Client: The problem here is a mixed surface. A greasy patch on the target's helices sits beside an acidic side chain, and a nearby loop adds a proline, more acid and exposed backbone. A binder has to cover the grease without leaving the charges unanswered. The target is a response regulatory domain-containing protein from Bacteroidota, and the binder is a nanobody.
Target sequence: MNARKKILVVDDNSIHLFLIQSILLDKNYDVTVADHPQKAVELVKQNEYHLIILDIMMPDMDGFQFLDFKNTLELNKNTPVIIVSAKTDSWSIKSAFDKGASDYITKPIENEIVVRKVRDILRKH
Starting nanobody sequence: QVQLVESGGGLVQAGGSLRLSCAASGFTLSSYLAAWYRQAPGKEREWVAAISIKGGRTKYADSVKGRFTISRDNAKNTVYLQMNSLKPEDTAVYYCYVIGSKEYWGQGTQVTVSA

Computed backbone of the complex, before any changes:
Amino acid sequence: MNARKKILVVDDNSIHLFLIQSILLDKNYDVTVADHPQKAVELVKQNEYHLIILDIMMPDMDGFQFLDFKNTLELNKNTPVIIVSAKTDSWSIKSAFDKGASDYITKPIENEIVVRKVRDILRKH
Amino acid sequence: QVQLVESGGGLVQAGGSLRLSCAASGFTLSSYLAAWYRQAPGKEREWVAAISIKGGRTKYADSVKGRFTISRDNAKNTVYLQMNSLKPEDTAVYYCYVIGSKEYWGQGTQVTVSA
Repeated sequence: MNARKKILVVDDNSIHLFLIQSILLDKNYDVTVADHPQKAVELVKQNEYHLIILDIMMPDMDGFQFLDFKNTLELNKNTPVIIVSAKTDSWSIKSAFDKGASDYITKPIENEIVVRKVRDILRKH
Repeated sequence: QVQLVESGGGLVQAGGSLRLSCAASGFTLSSYLAAWYRQAPGKEREWVAAISIKGGRTKYADSVKGRFTISRDNAKNTVYLQMNSLKPEDTAVYYCYVIGSKEYWGQGTQVTVSA
């Protein structure tokens, strides 16, 4: 039995958190959620994750600021990040990758896309 | 034509119970997370309860925890909200909401709880 992959999901929208959490728990991942940036900061300081799923549009902290902070930490600097965003234009998507995102999910959140992108990222890492 | 239609609202005395139903037509609920929201007069719409796609996980707002129960019957293409121990502050229009490959809202059903 392989240990379950540990995933952190960060989003201030409680329904989106519950949706992503439920999708991933049904696939037997170890899922932690953070509904605000300070909780996410504390969690990544104390815990190593295999993947972070991050909404870039949060109050009080730009998700890219969180990504920059994570990249300063020995514990999670190499942890892949999937960005979740309502922005669908090619410039916003390119910008996310240029800033170090490993993949991108557009809203509205679709079950099969979440499952596929998480699986594919975790296979590579 | 795609619809979510709520039913089961009405007037009830405090301490009473109501069961709301949300029936989907024109699409199937089996790949959608379902939730109930409510909006009281002069207030913003607020989330009340949610149920996972397969029905095994539920989540509730603190104000209704222990009193309301969300459930789903995918074979009947329907989501339910059992509301027990109702209080006057539960008075609102209740909306069904689903999210998956798309988002859909119901038109709402009025619940009024009298003292």
How should I read what you tell me about them?

Consultant: As prediction throughout: the structures and the binding results all come from models, and none has been measured. Numbering runs sequentially along each chain. The greasy patch is target Ile15, Phe18, Leu19 and Leu25, the acid beside it is target Asp26, and the loop is target Pro108 to Asn111. The starting nanobody is the first parent sequence, and a mutant replaces it only if the calculation prefers that mutant.

Client: Begin with CDR2. What about Arg57 to Gly?

Consultant: Binder Arg57 lies against target Phe18, Ser22 and Leu25 and forms a salt bridge with target Asp26. The change is predicted to weaken binding greatly, so the parent sequence stays. The model no longer settles on a reliable placement, so there are no new contacts to read. Probably the loss of both charge and side-chain bulk matters, since glycine offers neither.

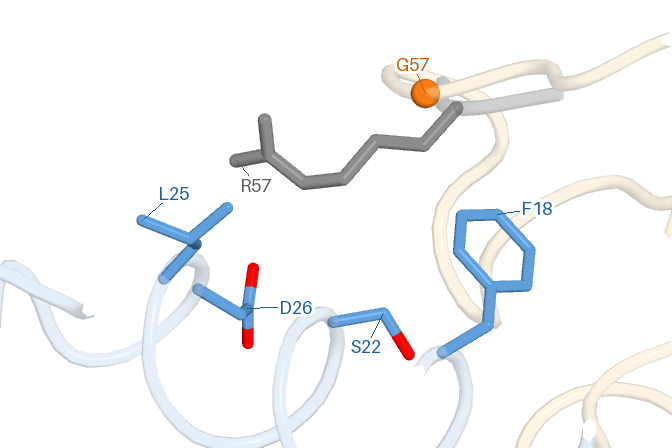
Close-up of Arg57 to Gly, with the old side chain gray, the new one orange, and target Phe18, Ser22, Leu25 and Asp26 blue. Only one of the repeated predictions is pictured each time, with dashes for its possible hydrogen bonds; only those that persist from model to model count as bonds in the text.

Client: Next, CDR3: Tyr97 to Asn?

Consultant: Binder Tyr97 makes only slight contact with target Ile15. Even so, the mutant is strongly disfavored by the calculation, and the parent sequence is unchanged. Again the predicted complex is too uncertain to read contacts from. One plausible reason is that asparagine is small and polar where an aromatic ring sat near an oily residue.

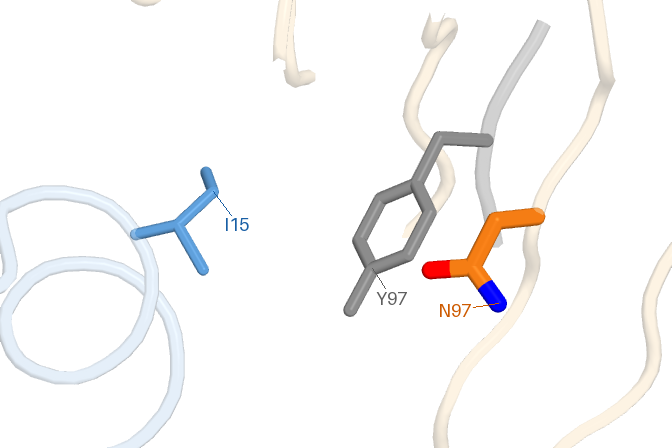
Close-up of Tyr97 to Asn beside target Ile15.

Client: Back in CDR2, what does Thr58 to Phe do?

Consultant: Binder Thr58 just grazes target Phe18. Predicted affinity increases with this change, and Phe58 is carried forward in the parent sequence. The new side chain also touches target Phe18 only lightly, so the contacts don't explain the gain. Extra aromatic surface near that residue may contribute.

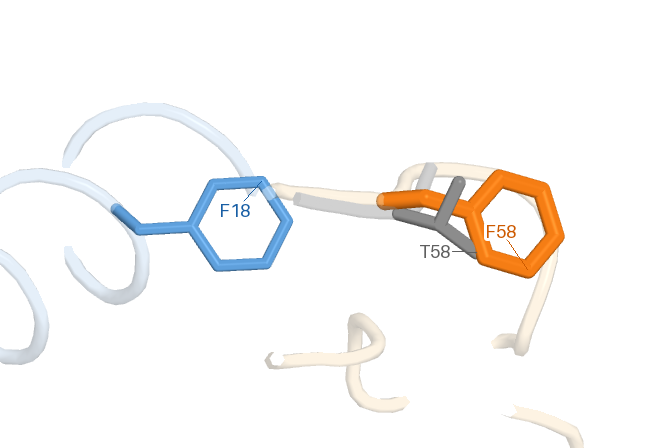
Close-up of Thr58 to Phe beside target Phe18.

Client: Two changes together now: Gly56 to Asp in CDR2 and Ser101 to Gly in CDR3.

Consultant: Binder Gly56 has no steady contact with the target, while binder Ser101 rests against target Glu110. The double mutant is expected to help, and both changes join the parent sequence. Gly101 now forms a backbone-to-backbone hydrogen bond with target Ile109, and binder Lys54 comes to lie against target Asp26. Asp56, however, sits near target Asp26, an acid facing an acid. The new backbone bond may account for some of the gain, but this mutant alone cannot divide the credit.

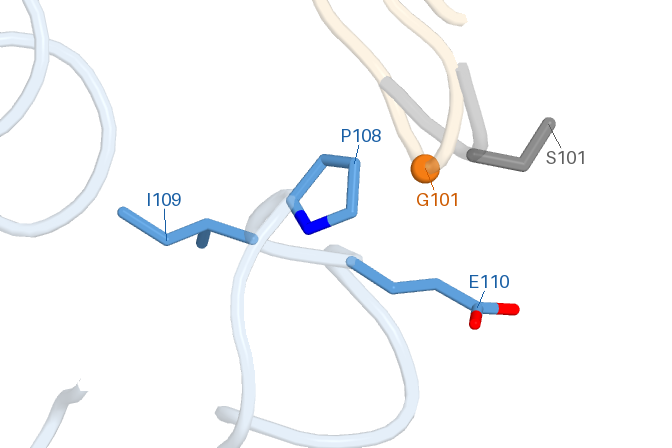
Close-up of Ser101 to Gly, from the mutant that also carries Gly56 to Asp, with target Pro108, Ile109 and Glu110.

Client: With Asp56 now next door, what happens on changing Arg57 to Gly?

Consultant: Binder Arg57 still covers target Phe18, Ser22 and Leu25 and pairs with target Asp26. The change is predicted to destabilize the complex by a wide margin, and the parent sequence keeps its arginine. Gly57 retains only a faint touch on target Phe18, and Asp56 is no longer close to target Asp26. Losing the positive partner for that acid is the likely cost.

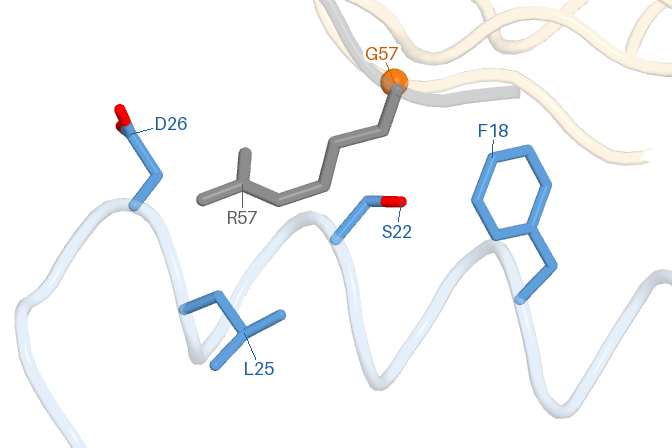
Close-up of Arg57 to Gly in the sequence carrying Asp56, with target Phe18, Ser22, Leu25 and Asp26.

Client: And Gly101 to Ser, with Asp56 left in place?

Consultant: Binder Gly101 holds the backbone hydrogen bond with target Ile109. Putting serine back is expected to hurt, so glycine stays in the parent sequence. Ser101 lightly touches target Pro108 and Glu110, the backbone bond is gone, and binder Glu103 loses its contact with target Pro108. The missing bond is a reasonable explanation. This mutant also isolates position 101: with Asp56 present, glycine is preferred to serine.

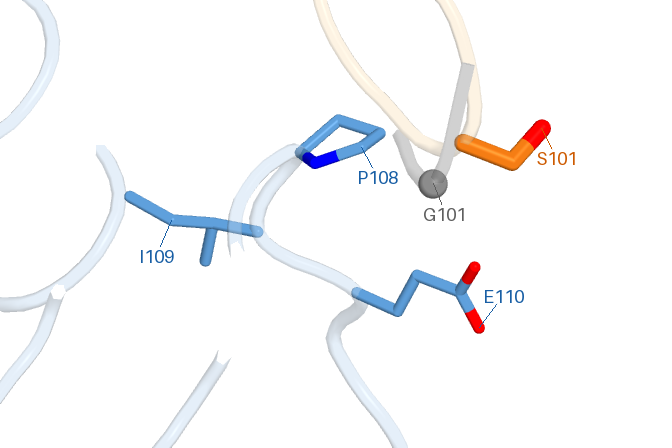
Close-up of Gly101 to Ser, with target Pro108, Ile109 and Glu110.

Client: Could a larger greasy residue serve in CDR3, say Ile99 to Phe?

Consultant: Binder Ile99 sits against target Leu19. Phenylalanine there is heavily disfavored by the calculation, and the parent sequence stands. No dependable placement emerges, so its contacts can't be described. The ring is perhaps too bulky for the space that isoleucine occupies.

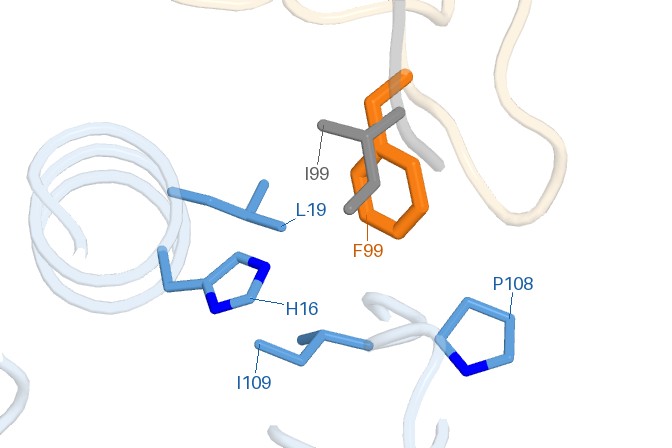
Close-up of Ile99 to Phe, with target His16, Leu19, Pro108 and Ile109.

Client: Then something smaller and more polar: Ile99 to Thr?

Consultant: The starting point is the same, binder Ile99 against target Leu19. Predicted affinity is essentially unchanged, and the parent sequence keeps isoleucine. Thr99 has only light contact with target Ile15, Leu19 and Ile109, but binder Gly100 gains a backbone-to-backbone hydrogen bond with target Asn111. That bond may offset the thinner greasy contact.

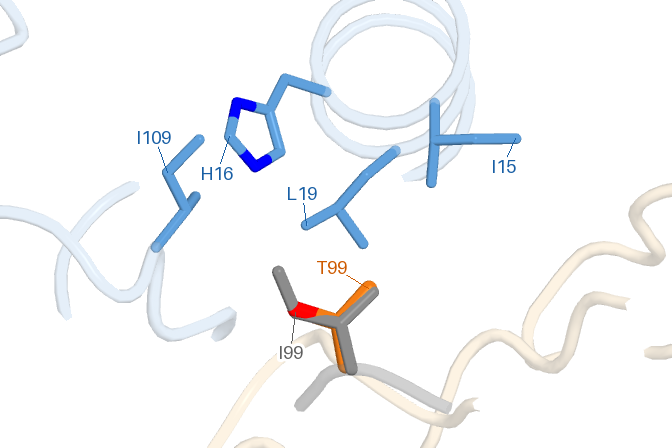
Close-up of Ile99 to Thr, with target Ile15, His16, Leu19 and Ile109.

Client: In CDR2, how about Ile53 to Met?

Consultant: Binder Ile53 makes slight contact with target Leu19 and Asn111. The mutant is predicted to strengthen binding, and Met53 enters the parent sequence. Methionine lies firmly against target Ser22 and Ile23 instead. Its longer, oily side chain probably suits Ile23 in particular.

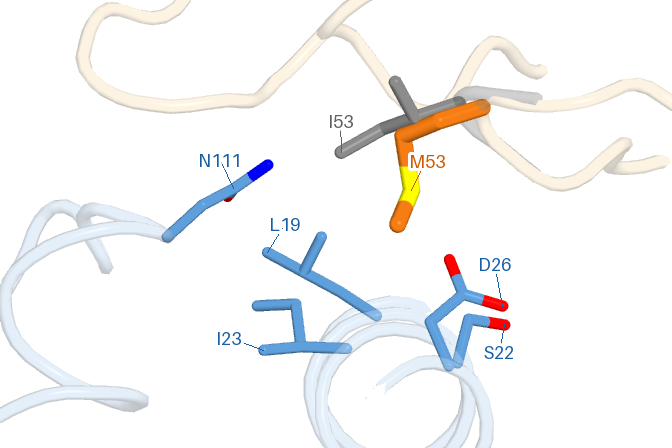
Close-up of Ile53 to Met, with target Leu19, Ser22, Ile23, Asp26 and Asn111.

Client: The loop is acidic, so consider Gly100 to Arg.

Consultant: Binder Gly100 has only faint contact with target Ile109 and Asn111. The change is predicted to weaken binding, and the parent sequence keeps glycine. Arg100 does form a salt bridge with target Glu112. But the backbone hydrogen bond from binder Ser31 to target Asn111 disappears, as does the contact between binder Glu103 and target Pro108. It seems that the large side chain costs more nearby than its new charge pair returns.

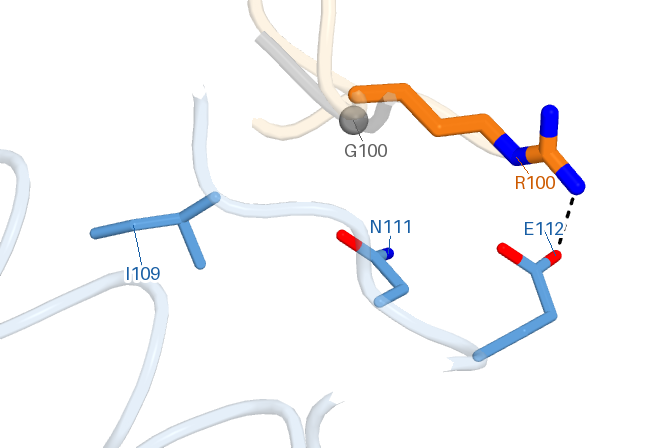
Close-up of Gly100 to Arg, with target Ile109, Asn111 and Glu112.

Client: What if the ring at 97 grows, Tyr97 to Trp?

Consultant: Binder Tyr97 lightly touches target Ile15 and His16. This mutant is disfavored by the calculation, so tyrosine remains in the parent sequence. Trp97 covers target Ile15 more fully. In exchange, binder Tyr37 loses its contact with Ile15, Gly101 loses its bond with target Ile109, and Glu103 leaves target Pro108. The bulkier ring may be displacing neighbors that already do useful work.

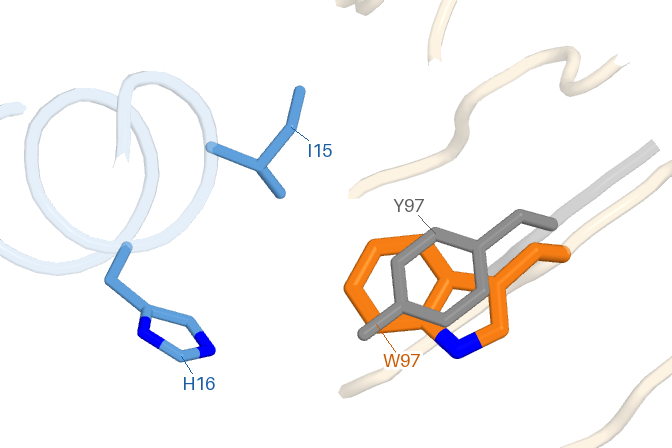
Close-up of Tyr97 to Trp, with target Ile15 and His16.

Client: Does Met53 alter the answer for Gly101 to Ser?

Consultant: Binder Gly101 still has its backbone bond with target Ile109. Serine is again expected to hurt, and the parent sequence is unchanged. Ser101 only brushes target Glu110, and the bond is absent once more. Its loss remains the simplest inference.

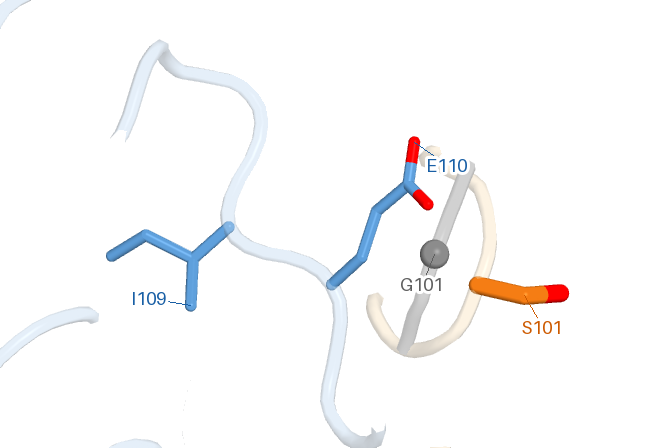
Close-up of Gly101 to Ser in the sequence carrying Met53, with target Ile109 and Glu110.

Client: In CDR1, take Ser31 to Asn.

Consultant: Binder Ser31 uses its backbone to hydrogen-bond to target Asn111. The change is predicted to leave binding about where it was, and serine stays in the parent sequence. Asn31 makes the same backbone bond. Because the backbone does the work, the choice between these two polar side chains plausibly matters little.

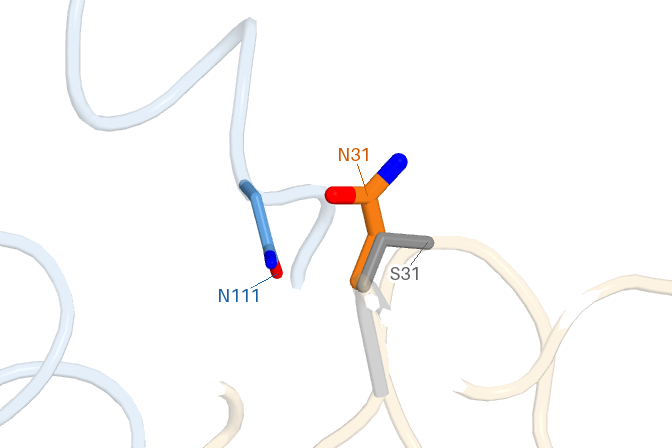
Close-up of Ser31 to Asn, with target Asn111.

Client: A subtler one: Leu33 to Ile?

Consultant: Binder Leu33 rests on target Phe18 and Leu19. For so small a change the effect is large: it is predicted to destabilize the complex severely, and leucine is kept. Ile33 still covers both residues, and binder Ser52 gains contact with target Phe18. Elsewhere, binder Trp47 leaves target Ser14, Arg57 loses its salt bridge with target Asp26, and Glu103 leaves target Pro108. The two side chains are equally greasy, so the difference in shape may be what disturbs the surroundings.

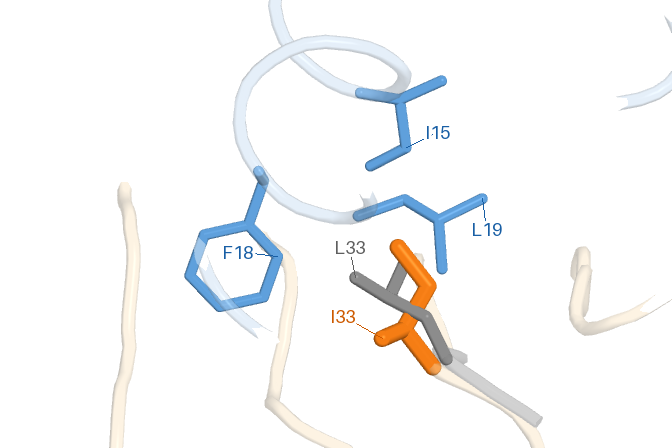
Close-up of Leu33 to Ile, with target Ile15, Phe18 and Leu19.

Client: And Ser52 to Asp?

Consultant: Binder Ser52 only skims target Phe18 and Ser22. The calculation sees no real difference, and the parent sequence is left alone. Asp52 comes near target Asp26, while Asp56 moves out of its range. One unfavorable pairing of like charges replaces another, which could explain the even result.

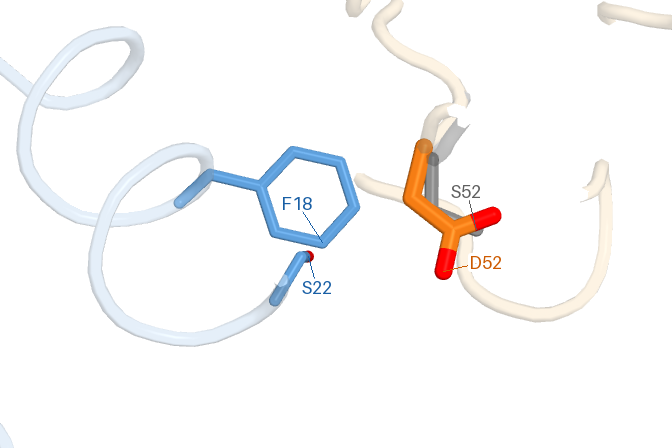
Close-up of Ser52 to Asp, with target Phe18 and Ser22.

Client: Two aromatics at once: Arg57 to Phe with Lys59 to Tyr.

Consultant: Binder Arg57 covers target Phe18 and Leu25 and pairs with target Asp26; binder Lys59 lies on target Phe18. Predicted affinity decreases for the double mutant, and neither change is kept. Phe57 contacts only target Leu25. Tyr59 stays on target Phe18 and adds a hydrogen bond with target Gln21. Binder Lys54 takes up a salt bridge with target Asp26, and Trp47 gains contacts with target Ser14 and Phe18, but Ala50 leaves Phe18 and Glu103 leaves target Pro108. Losing arginine's charge is a likely part of the cost, though the pair can't be separated here.

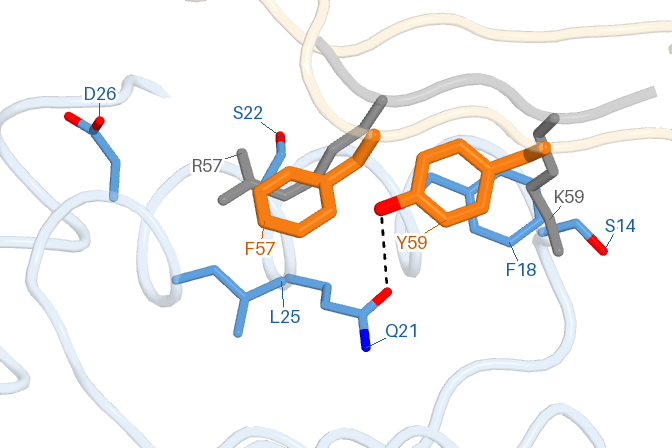
Close-up of Arg57 to Phe and Lys59 to Tyr, with target Ser14, Phe18, Gln21, Ser22, Leu25 and Asp26.

Client: Then position 59 alone: Lys59 to Arg?

Consultant: Binder Lys59 lies along target Phe18. Predicted binding holds steady, and lysine remains in the parent sequence. Arg59 keeps the same contact. Both side chains are long and positively charged, which probably makes them interchangeable here.

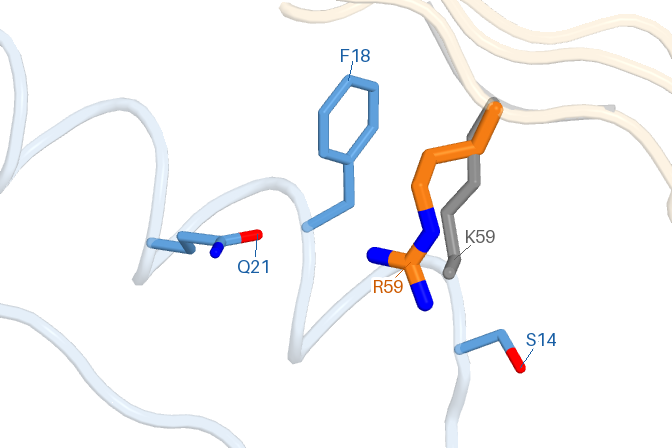
Close-up of Lys59 to Arg, with target Ser14, Phe18 and Gln21.

Client: Two tyrosines, Ala35 to Tyr in CDR1 and Ile99 to Tyr in CDR3?

Consultant: Binder Ala35 slightly touches target Ile15, and binder Ile99 sits on target Leu19. Together the changes are predicted to weaken binding drastically, and the parent sequence keeps both original residues. The model finds no trustworthy arrangement. Added bulk is the likely trouble, but which tyrosine contributes more is unknown.

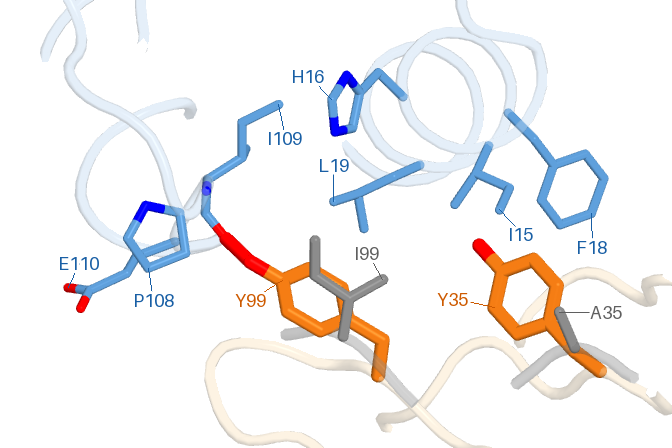
Close-up of Ala35 to Tyr and Ile99 to Tyr, with target Ile15, His16, Phe18, Leu19, Pro108, Ile109 and Glu110.

Client: And Gly101 to Tyr with Glu103 to Phe?

Consultant: Binder Gly101 has its backbone bond with target Ile109, and binder Glu103 lies against target Pro108. The double mutant is expected to hurt badly, so the parent sequence stands. Tyr101 merely grazes target Glu110 and the backbone bond is lost, while Phe103 still covers Pro108. The lost bond is a likely contributor, but the two changes aren't tested apart.

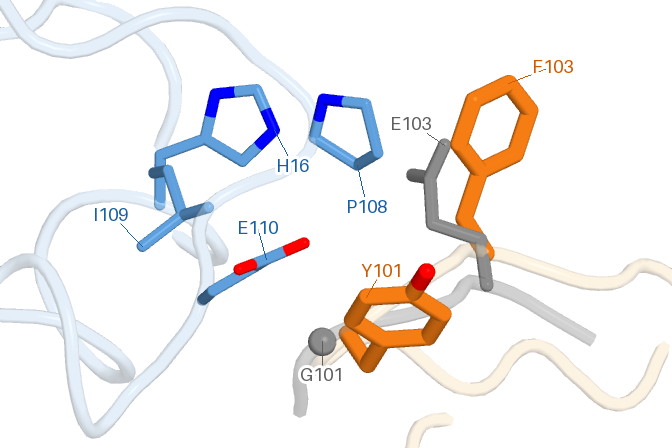
Close-up of Gly101 to Tyr and Glu103 to Phe, with target His16, Pro108, Ile109 and Glu110.

Client: Where does that leave the design?

Consultant: The best sequence carries four changes from the start: Ile53 to Met, Gly56 to Asp, Thr58 to Phe and Ser101 to Gly. Together they are predicted to strengthen binding by a large margin.
Final nanobody sequence: QVQLVESGGGLVQAGGSLRLSCAASGFTLSSYLAAWYRQAPGKEREWVAAISMKGDRFKYADSVKGRFTISRDNAKNTVYLQMNSLKPEDTAVYYCYVIGGKEYWGQGTQVTVSA

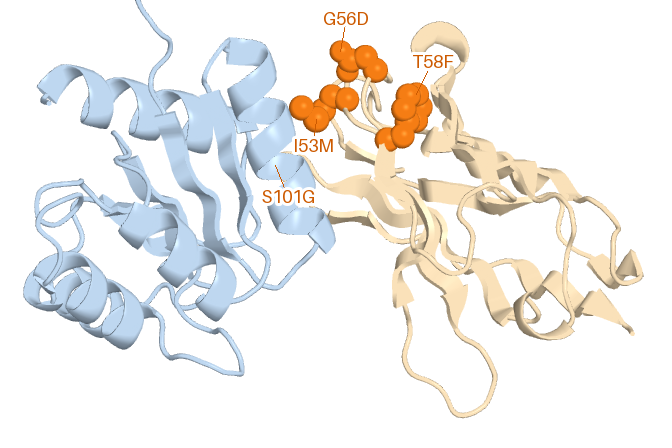
The whole final complex, with the target pale blue, the nanobody pale orange, and side chains that differ from the start shown as orange spheres.

Client: So what does this target want from a binder?

Consultant: The predictions favor a greasy core with a positive charge at its edge. Position 33 wants leucine for target Phe18 and Leu19; even isoleucine is costly. Position 57 wants arginine, which covers Phe18 and Leu25 and answers Asp26. Glycine fails badly there twice in the calculations, and phenylalanine does poorly alongside a change at 59. Position 59 accepts lysine or arginine against Phe18.

Position 53 favors long, oily methionine over isoleucine, reaching target Ile23. Phenylalanine is preferred to threonine at 58, for reasons the contacts leave unclear. Tyr97 outperforms both asparagine and tryptophan, despite its light contact.

In CDR3, keep position 99 compact: isoleucine and threonine score alike, while phenylalanine does badly, as does tyrosine when paired with a change at 35. Glycine at 101 supports the backbone bond with target Ile109, and serine is worse in both tests. Glycine at 100 is preferred to arginine, even though arginine finds an acidic partner.

Positions 31 and 52 tolerate the changes tried. Asp56 arrives with Gly101, so its own value is unresolved, and its closeness to target Asp26 is no reason to add more acid there. Tyr37, Trp47 and Ala50 also line the greasy patch, but no mutant tests them. Above all, avoid removing the charge that meets Asp26, crowding CDR3 with bulk, or giving up backbone bonds to the loop for one new side-chain contact.